The target was a sigma-70 family RNA polymerase sigma factor from Cytophagales.

Target sequence: MFRLPSNHRPLEAIADADLWRHFRDGDELALGELAERYYKRLYNYGSKFSRDREVIRDCIQDLFLEIWDKRQTLSQPDSVKLYLLVSIRRRIYRRKTADKWLEESEELDFDSGLIGDLPIETAIIEDETSQYYVRKLQQLIPQLSRRQQEIIYLRFYENLDNEAIAEVMSLSRGAVANLLWRALKELKDYWYAGLVFLLMAGIGLLK

Starting minibinder sequence: SEVVKRAKRLLKRMRKKGDLSEEIRANMFILKLIVMFLEDPELSEENREEAIEAAEEVMELIEEADR

Folding the sequences together gives this model.
Amino acid sequence: MFRLPSNHRPLEAIADADLWRHFRDGDELALGELAERYYKRLYNYGSKFSRDREVIRDCIQDLFLEIWDKRQTLSQPDSVKLYLLVSIRRRIYRRKTADKWLEESEELDFDSGLIGDLPIETAIIEDETSQYYVRKLQQLIPQLSRRQQEIIYLRFYENLDNEAIAEVMSLSRGAVANLLWRALKELKDYWYAGLVFLLMAGIGLLK
Amino acid sequence: SEVVKRAKRLLKRMRKKGDLSEEIRANMFILKLIVMFLEDPELSEENREEAIEAAEEVMELIEEADR
Repeated sequence: MFRLPSNHRPLEAIADADLWRHFRDGDELALGELAERYYKRLYNYGSKFSRDREVIRDCIQDLFLEIWDKRQTLSQPDSVKLYLLVSIRRRIYRRKTADKWLEESEELDFDSGLIGDLPIETAIIEDETSQYYVRKLQQLIPQLSRRQQEIIYLRFYENLDNEAIAEVMSLSRGAVANLLWRALKELKDYWYAGLVFLLMAGIGLLK
Repeated sequence: SEVVKRAKRLLKRMRKKGDLSEEIRANMFILKLIVMFLEDPELSEENREEAIEAAEEVMELIEEADR
């Protein structure tokens, strides 16, 4: 048994960009670490498009098998997370169209109410107080359009900027900015409408 | 960007006070989000006008609750 050089760090401590470089050089353990880091995120995201857990799991497994198979021709992405989110979304779309279960839908239909907890990880405002109010707004998210639900998910739970969201959803940056604003405005209006309704109900409850 | 300057000034003032009600904290969070959109150059003029109105409404709510 021989000893490895002392400069080998545990794979868990290595940045995504470095793991990507290592797996491209043939280190399958580096790709395994990336798969482990991102499995829950990819599954949570994918499960909003389908109730079929096997389909989502298979899509994730097939994604990493394809990445490994093509490792020598893949470029270094600016963001591994963004690459994986784009890739899984595209793979789920292809799987659903190939299976013909959902028919002629030309767009994926994101439903935040489907199974899976939404992690409260990062927000554009990262203090603990803001994360508390993000949780309160989460209860209102299912009332948004499906596109708005996806944009909110990508922005607030995956912490993607507008350019990255545009890439994932195949939209322009302007479309993302304006859809995000409309989603925020609807959440704000629902929040305040709930307060007004309670006041009006309190005043006229006996009628 | 007069409304953005006003909003940032109000947010800074309220942070210094401490011991804020839940209503004020919720409205400050919403105001922070609106400011982020007002600073986005890709926001359409129609939505920008709407965002300005929303920011003014939320600032008034904060100021009323602070009295």

All structures and effects on binding described here were computed, not measured.

## Step 1: M36I

M36, in the binder's second helix, rested against target I124 and was changed to isoleucine. Predicted affinity was essentially unchanged, so the starting design remained the template. I36 only grazed target R155, which suggested that the contact with I124 was dispensable.

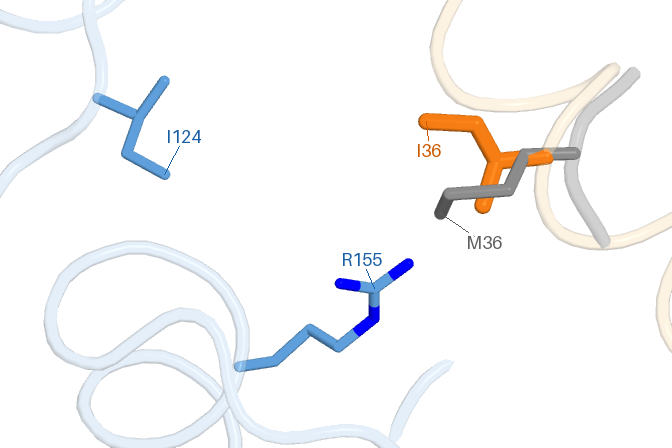
M36I, with the old side chain in gray, the new one in orange, and target I124 and R155 in blue. Each close-up shows one of several predicted models, with close polar atoms joined by dashes; a bond that most other predictions lack is treated as absent in the text.

## Step 2: K32E and E50A

Binder K32 formed a salt bridge with target D127, while E50, in helix 3, hydrogen-bonded to target W181 and paired with K185. Together, K32E and E50A were predicted to destabilize the complex and were dropped. The variant could not be placed reliably. Repulsion from D127 or the loss of E50's polar contacts could have been responsible.

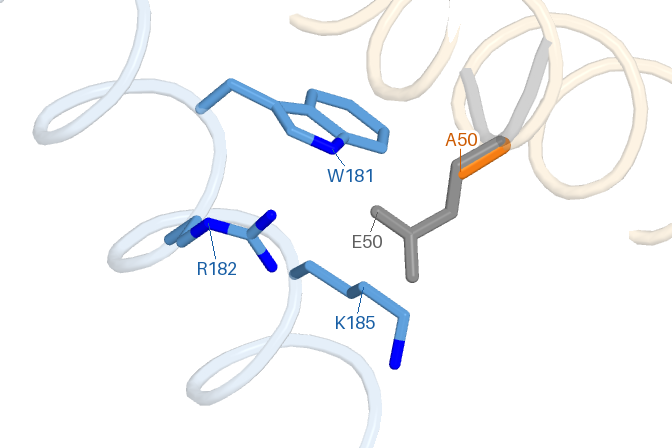
E50A beside target W181, R182 and K185, with the variant laid onto the earlier design's pose.

## Step 3: E50D

E50D shortened the acidic side chain facing target W181 and K185. The modelled interaction was about as strong as before, and the template stood. D50 kept both the hydrogen bond and the salt bridge, although binder E22 lost its hydrogen bond to target Y132. Either length apparently put a carboxylate within reach.

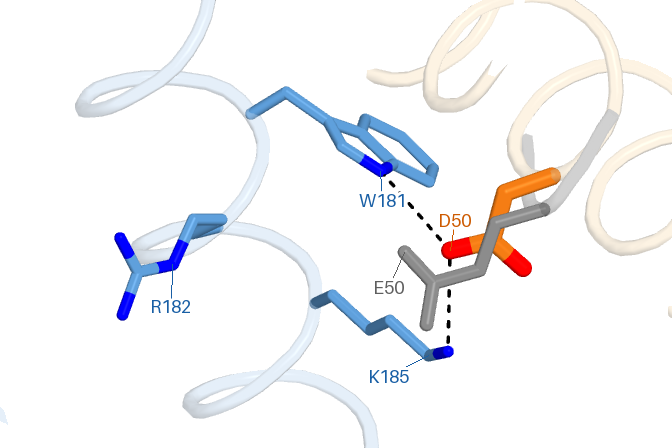
E50D with target W181, R182 and K185.

## Step 4: D40W

D40, in the binder loop between helices 2 and 3, hydrogen-bonded to target N162 and was replaced with tryptophan. The edit was expected to leave affinity much the same and was not kept. W40 lay against target N162, A177 and L180, while binder S44 lost a hydrogen bond to target N178. The added packing may simply have offset the lost polar contacts.

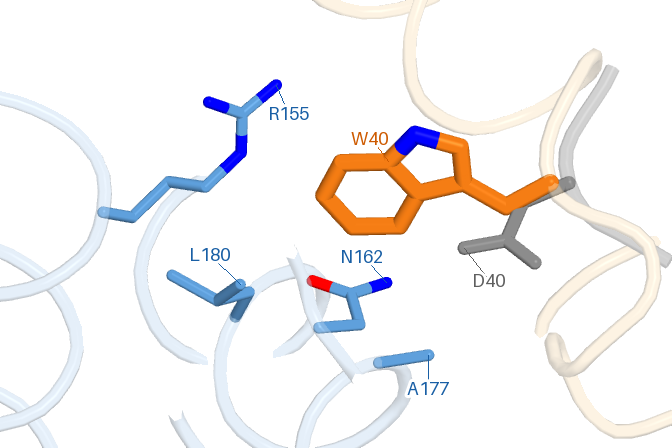
D40W among target R155, N162, A177 and L180.

## Step 5: A26G

A26G removed a methyl group in helix 2 that sat against target Y133. This was predicted to stabilize the complex, and the variant became the template. G26 made only glancing contact with target Y133 and W191, and binder I30 lost its contact with target Y192. These contacts did not explain the gain, and glycine usually costs helix stability. Possibly the extra room let the helix settle differently beside the aromatic rings.

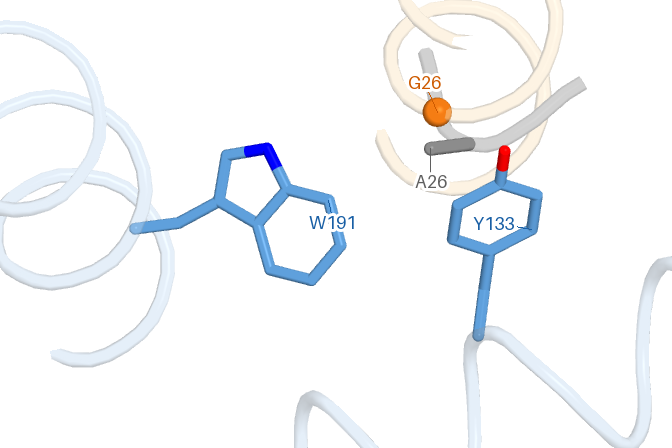
A26G next to target Y133 and W191.

## Step 6: E42A and N47D

In the new template, loop residue E42 formed a salt bridge with target R173 and a hydrogen bond with N162. Binder N47, in helix 3, hydrogen-bonded to target N178 and touched W181. With E42A and N47D, the modelled interaction got weaker, and the pair was discarded. No dependable arrangement emerged, so the cost could not be divided between removing one charge and introducing another.

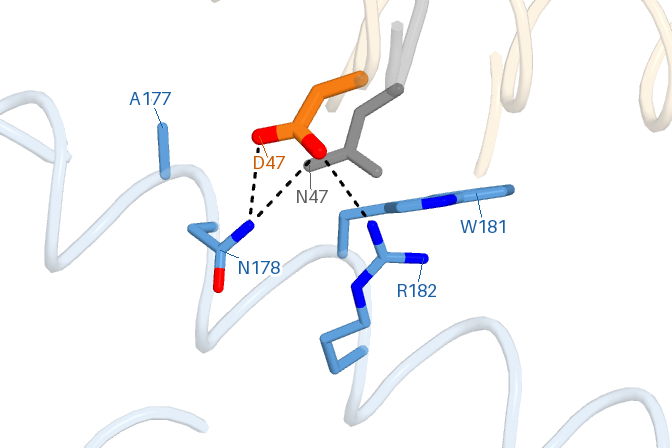
N47D with target A177, N178, W181 and R182.

## Step 7: K32R

Binder K32, in helix 2, by now only brushed target D127 and S130. Changing it to arginine made no appreciable difference to predicted affinity, and lysine stayed. R32 formed a hydrogen bond with S130, but such a bond may be worth little where water competes for the same groups.

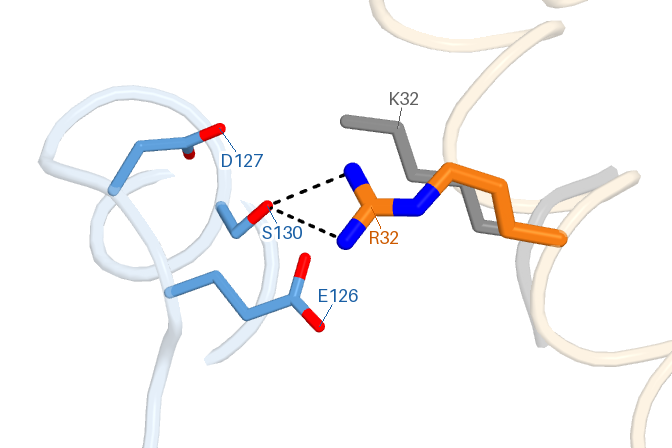
K32R near target E126, D127 and S130.

## Step 8: G26A and F37D

G26A restored the methyl group near target Y133 and W191, and F37D replaced a helix 2 ring nestled against target L180, W181 and L184. The pair was expected to reduce affinity sharply and was rejected. The model gave no trustworthy placement. Alanine at 26 had carried a smaller penalty in the starting design, so F37D probably added much of the damage by putting a charge against a hydrophobic patch.

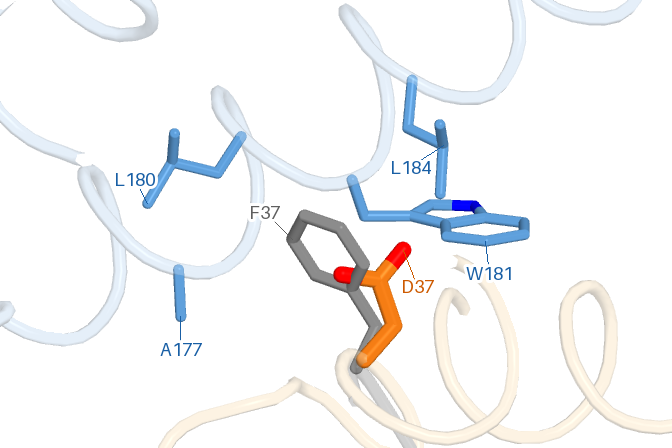
F37D against target A177, L180, W181 and L184, with the variant laid onto the earlier design's pose.

## Step 9: L33V and L43I

Binder L33, in helix 2, contacted target L184, and loop residue L43 leaned on target N178 and W181. L33V with L43I was predicted to destabilize the complex, so both leucines stayed. The new contacts were too uncertain to read. Both edits introduced branching next to the backbone, and valine also shortened the reach, so a poorer fit at either site was plausible.

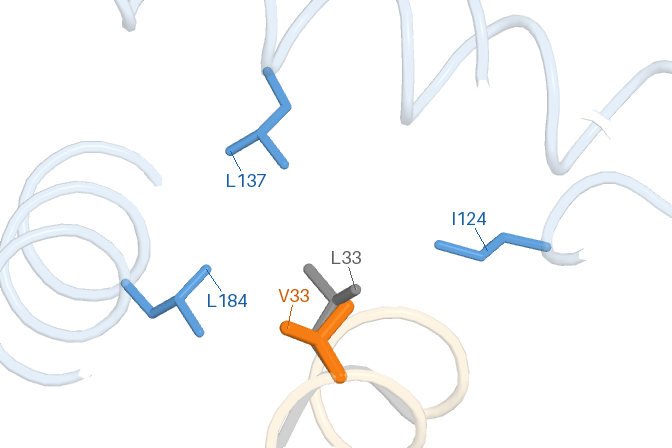
L33V with target I124, L137 and L184.

## Step 10: N47G

N47G removed the binder side chain that hydrogen-bonded to target N178 and lay against W181. The modelled interaction weakened, and the edit was set aside. G47 had no such hydrogen bond and scarcely reached W181, and binder M36 lost contact with target F156. The amide's contacts probably mattered, though glycine may also have loosened helix 3.

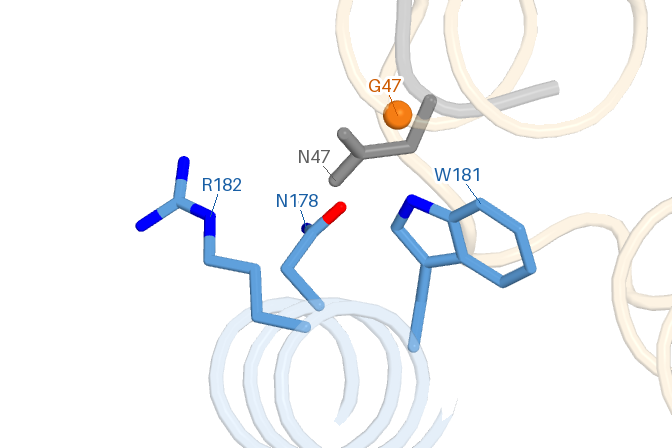
N47G beside target N178, W181 and R182.

## Step 11: L43D

L43D put an acid in place of the loop leucine that touched target N178 and W181. Predicted stability of the complex hardly moved, and the template was retained. D43 formed a salt bridge with target R173 and a hydrogen bond to the backbone of G174. Binder E42 lost its own bridge to R173, and S44 its backbone bond to target N178, while binder I30, L33 and M36 gained contacts. It looked like an even trade, with one acid taking over from another.

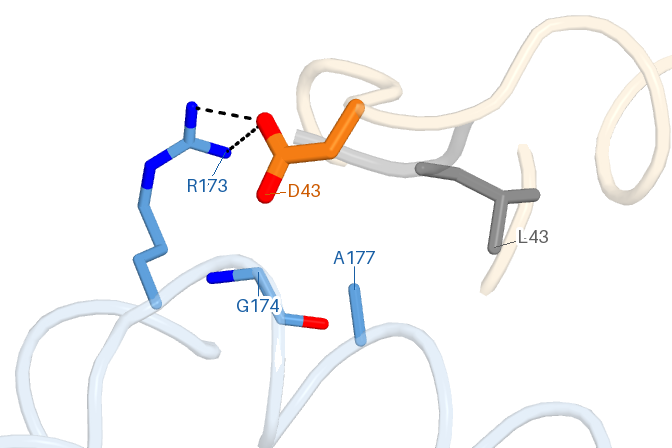
L43D with target R173, G174 and A177, with the old binder laid onto the new pose.

## Step 12: R25Q and G26Y

Binder R25 lay along target Y133, and its neighbor G26 lightly touched target Y133 and W191. Combining R25Q with G26Y was expected to reduce affinity, and neither was carried forward. The binder's position could not be established with confidence. Crowding by tyrosine would fit the earlier preference for glycine over alanine, but losing the arginine might also have contributed.

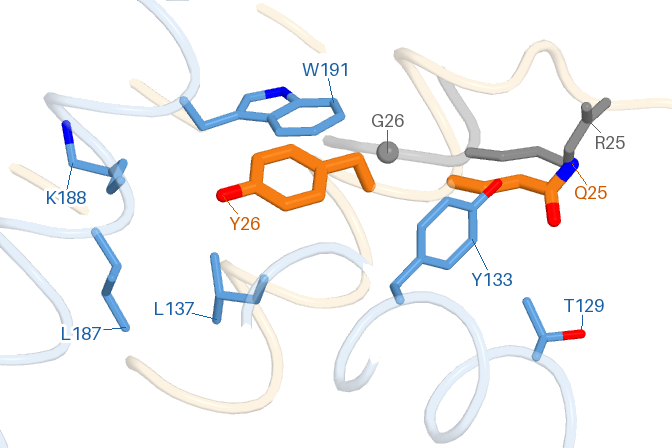
R25Q and G26Y among target T129, Y133, L137, L187, K188 and W191.

## Step 13: I30M

I30, in the binder's helix 2, contacted target K188 and was changed to methionine. The edit was expected to enhance affinity and joined A26G in the template. M30 kept the K188 contact and also reached target W191 and Y192. Its longer, flexible, unbranched side chain probably fitted better among those rings and the lysine's aliphatic stem.

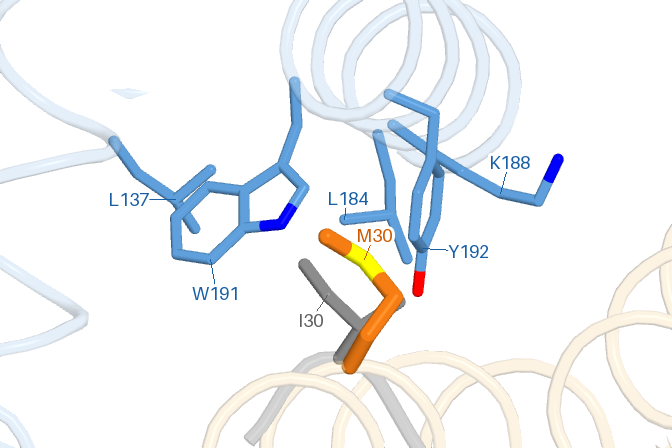
I30M with target L137, L184, K188, W191 and Y192.

## Step 14: M36I and I52T

M36I was tried again, now with I52T. Binder M36 touched target I124 and F156, whereas I52, in helix 3, had no persistent contact with the target. The modelled interaction got stronger, and both edits entered the template.

I36 kept the F156 contact, and T52 likewise found no steady partner. Binder F29 gained target W191, and binder L33 gained L137 and F156. Meanwhile binder I34 and L43 left target W181, and S44 lost its backbone bond to target N178. Helix 2 may have seated itself better, but neither edit could be credited alone: M36I had been neutral in a different background, and I52T was never tested separately.

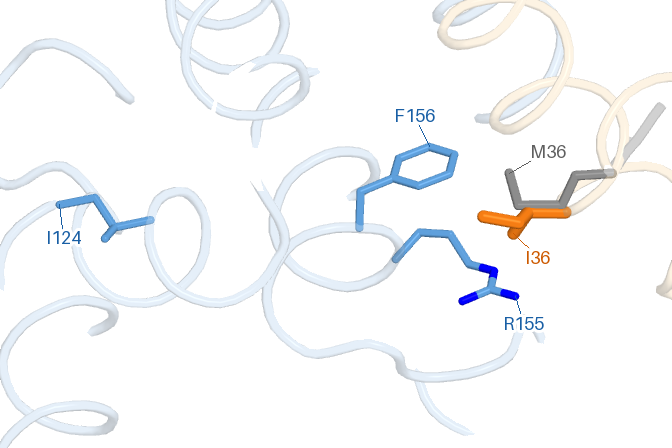
M36I with target I124, R155 and F156.

## Step 15: E42A

E42A, this time alone, removed the loop carboxylate that formed a salt bridge with target R173. It was predicted to destabilize the complex, and glutamate was kept. A42 still touched R173 but could not pair with its charge. This pointed to the salt bridge as the useful part, consistent with step 11, where D43 had supplied a replacement at no predicted cost.

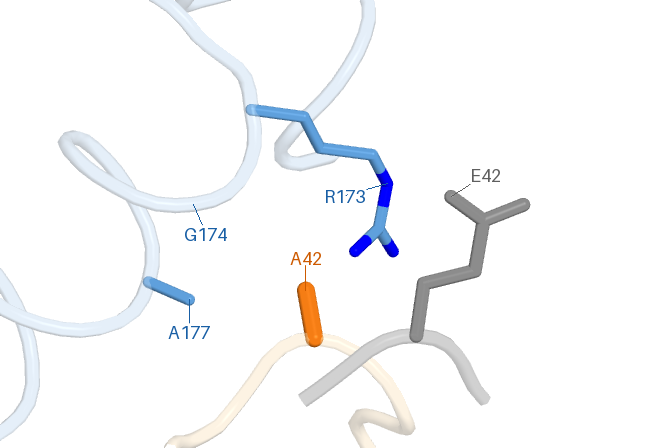
E42A beside target R173, G174 and A177.

## The resulting design

The best design came from step 14 and carried A26G, I30M, M36I and I52T. Its modelled interaction was far stronger than that of the starting design, and its interface was predicted with confidence.

Final sequence: SEVVKRAKRLLKRMRKKGDLSEEIRGNMFMLKLIVIFLEDPELSEENREEATEAAEEVMELIEEADR

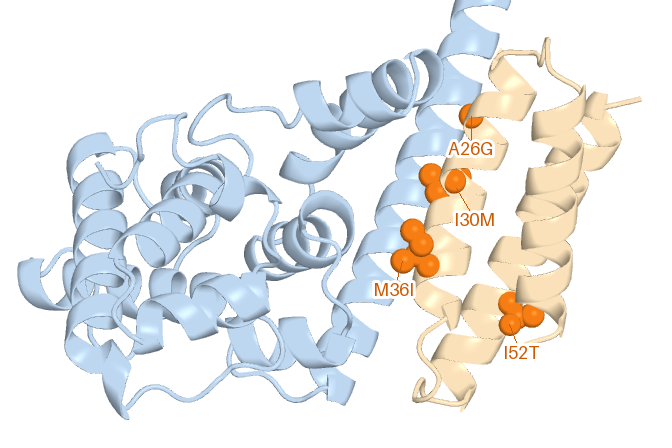
The whole final complex, with the target in pale blue, the binder in pale orange, and side chains that differ from the start as orange spheres.

## What this target wants

The predictions favored a hydrophobic face on binder helix 2. F29 lay against target Y133, V134, L137 and W191, L33 against L137, F156 and L184, and F37 against A177, L180, W181 and L184. Of the residues tried, glycine suited binder position 26 best, and flexible methionine suited position 30. Position 36 accepted methionine or isoleucine, with a gain when isoleucine accompanied T52.

Around that core, the models favored a loop acid within reach of target R173, asparagine at binder position 47 for target N178, and either acid at position 50 for target W181. Binder N27 and E57 also met target Y192 and K188, respectively, but were never varied.

The predictions argued against leaving target R173 without an acidic partner or stripping the side chain from binder position 47. Paired edits also cast doubt on charge at binder position 37 and, less clearly, on bulk at 26, an acid at 32 and a shorter side chain at 33. New contacts alone, as with binder W40 and R32, did not raise predicted affinity.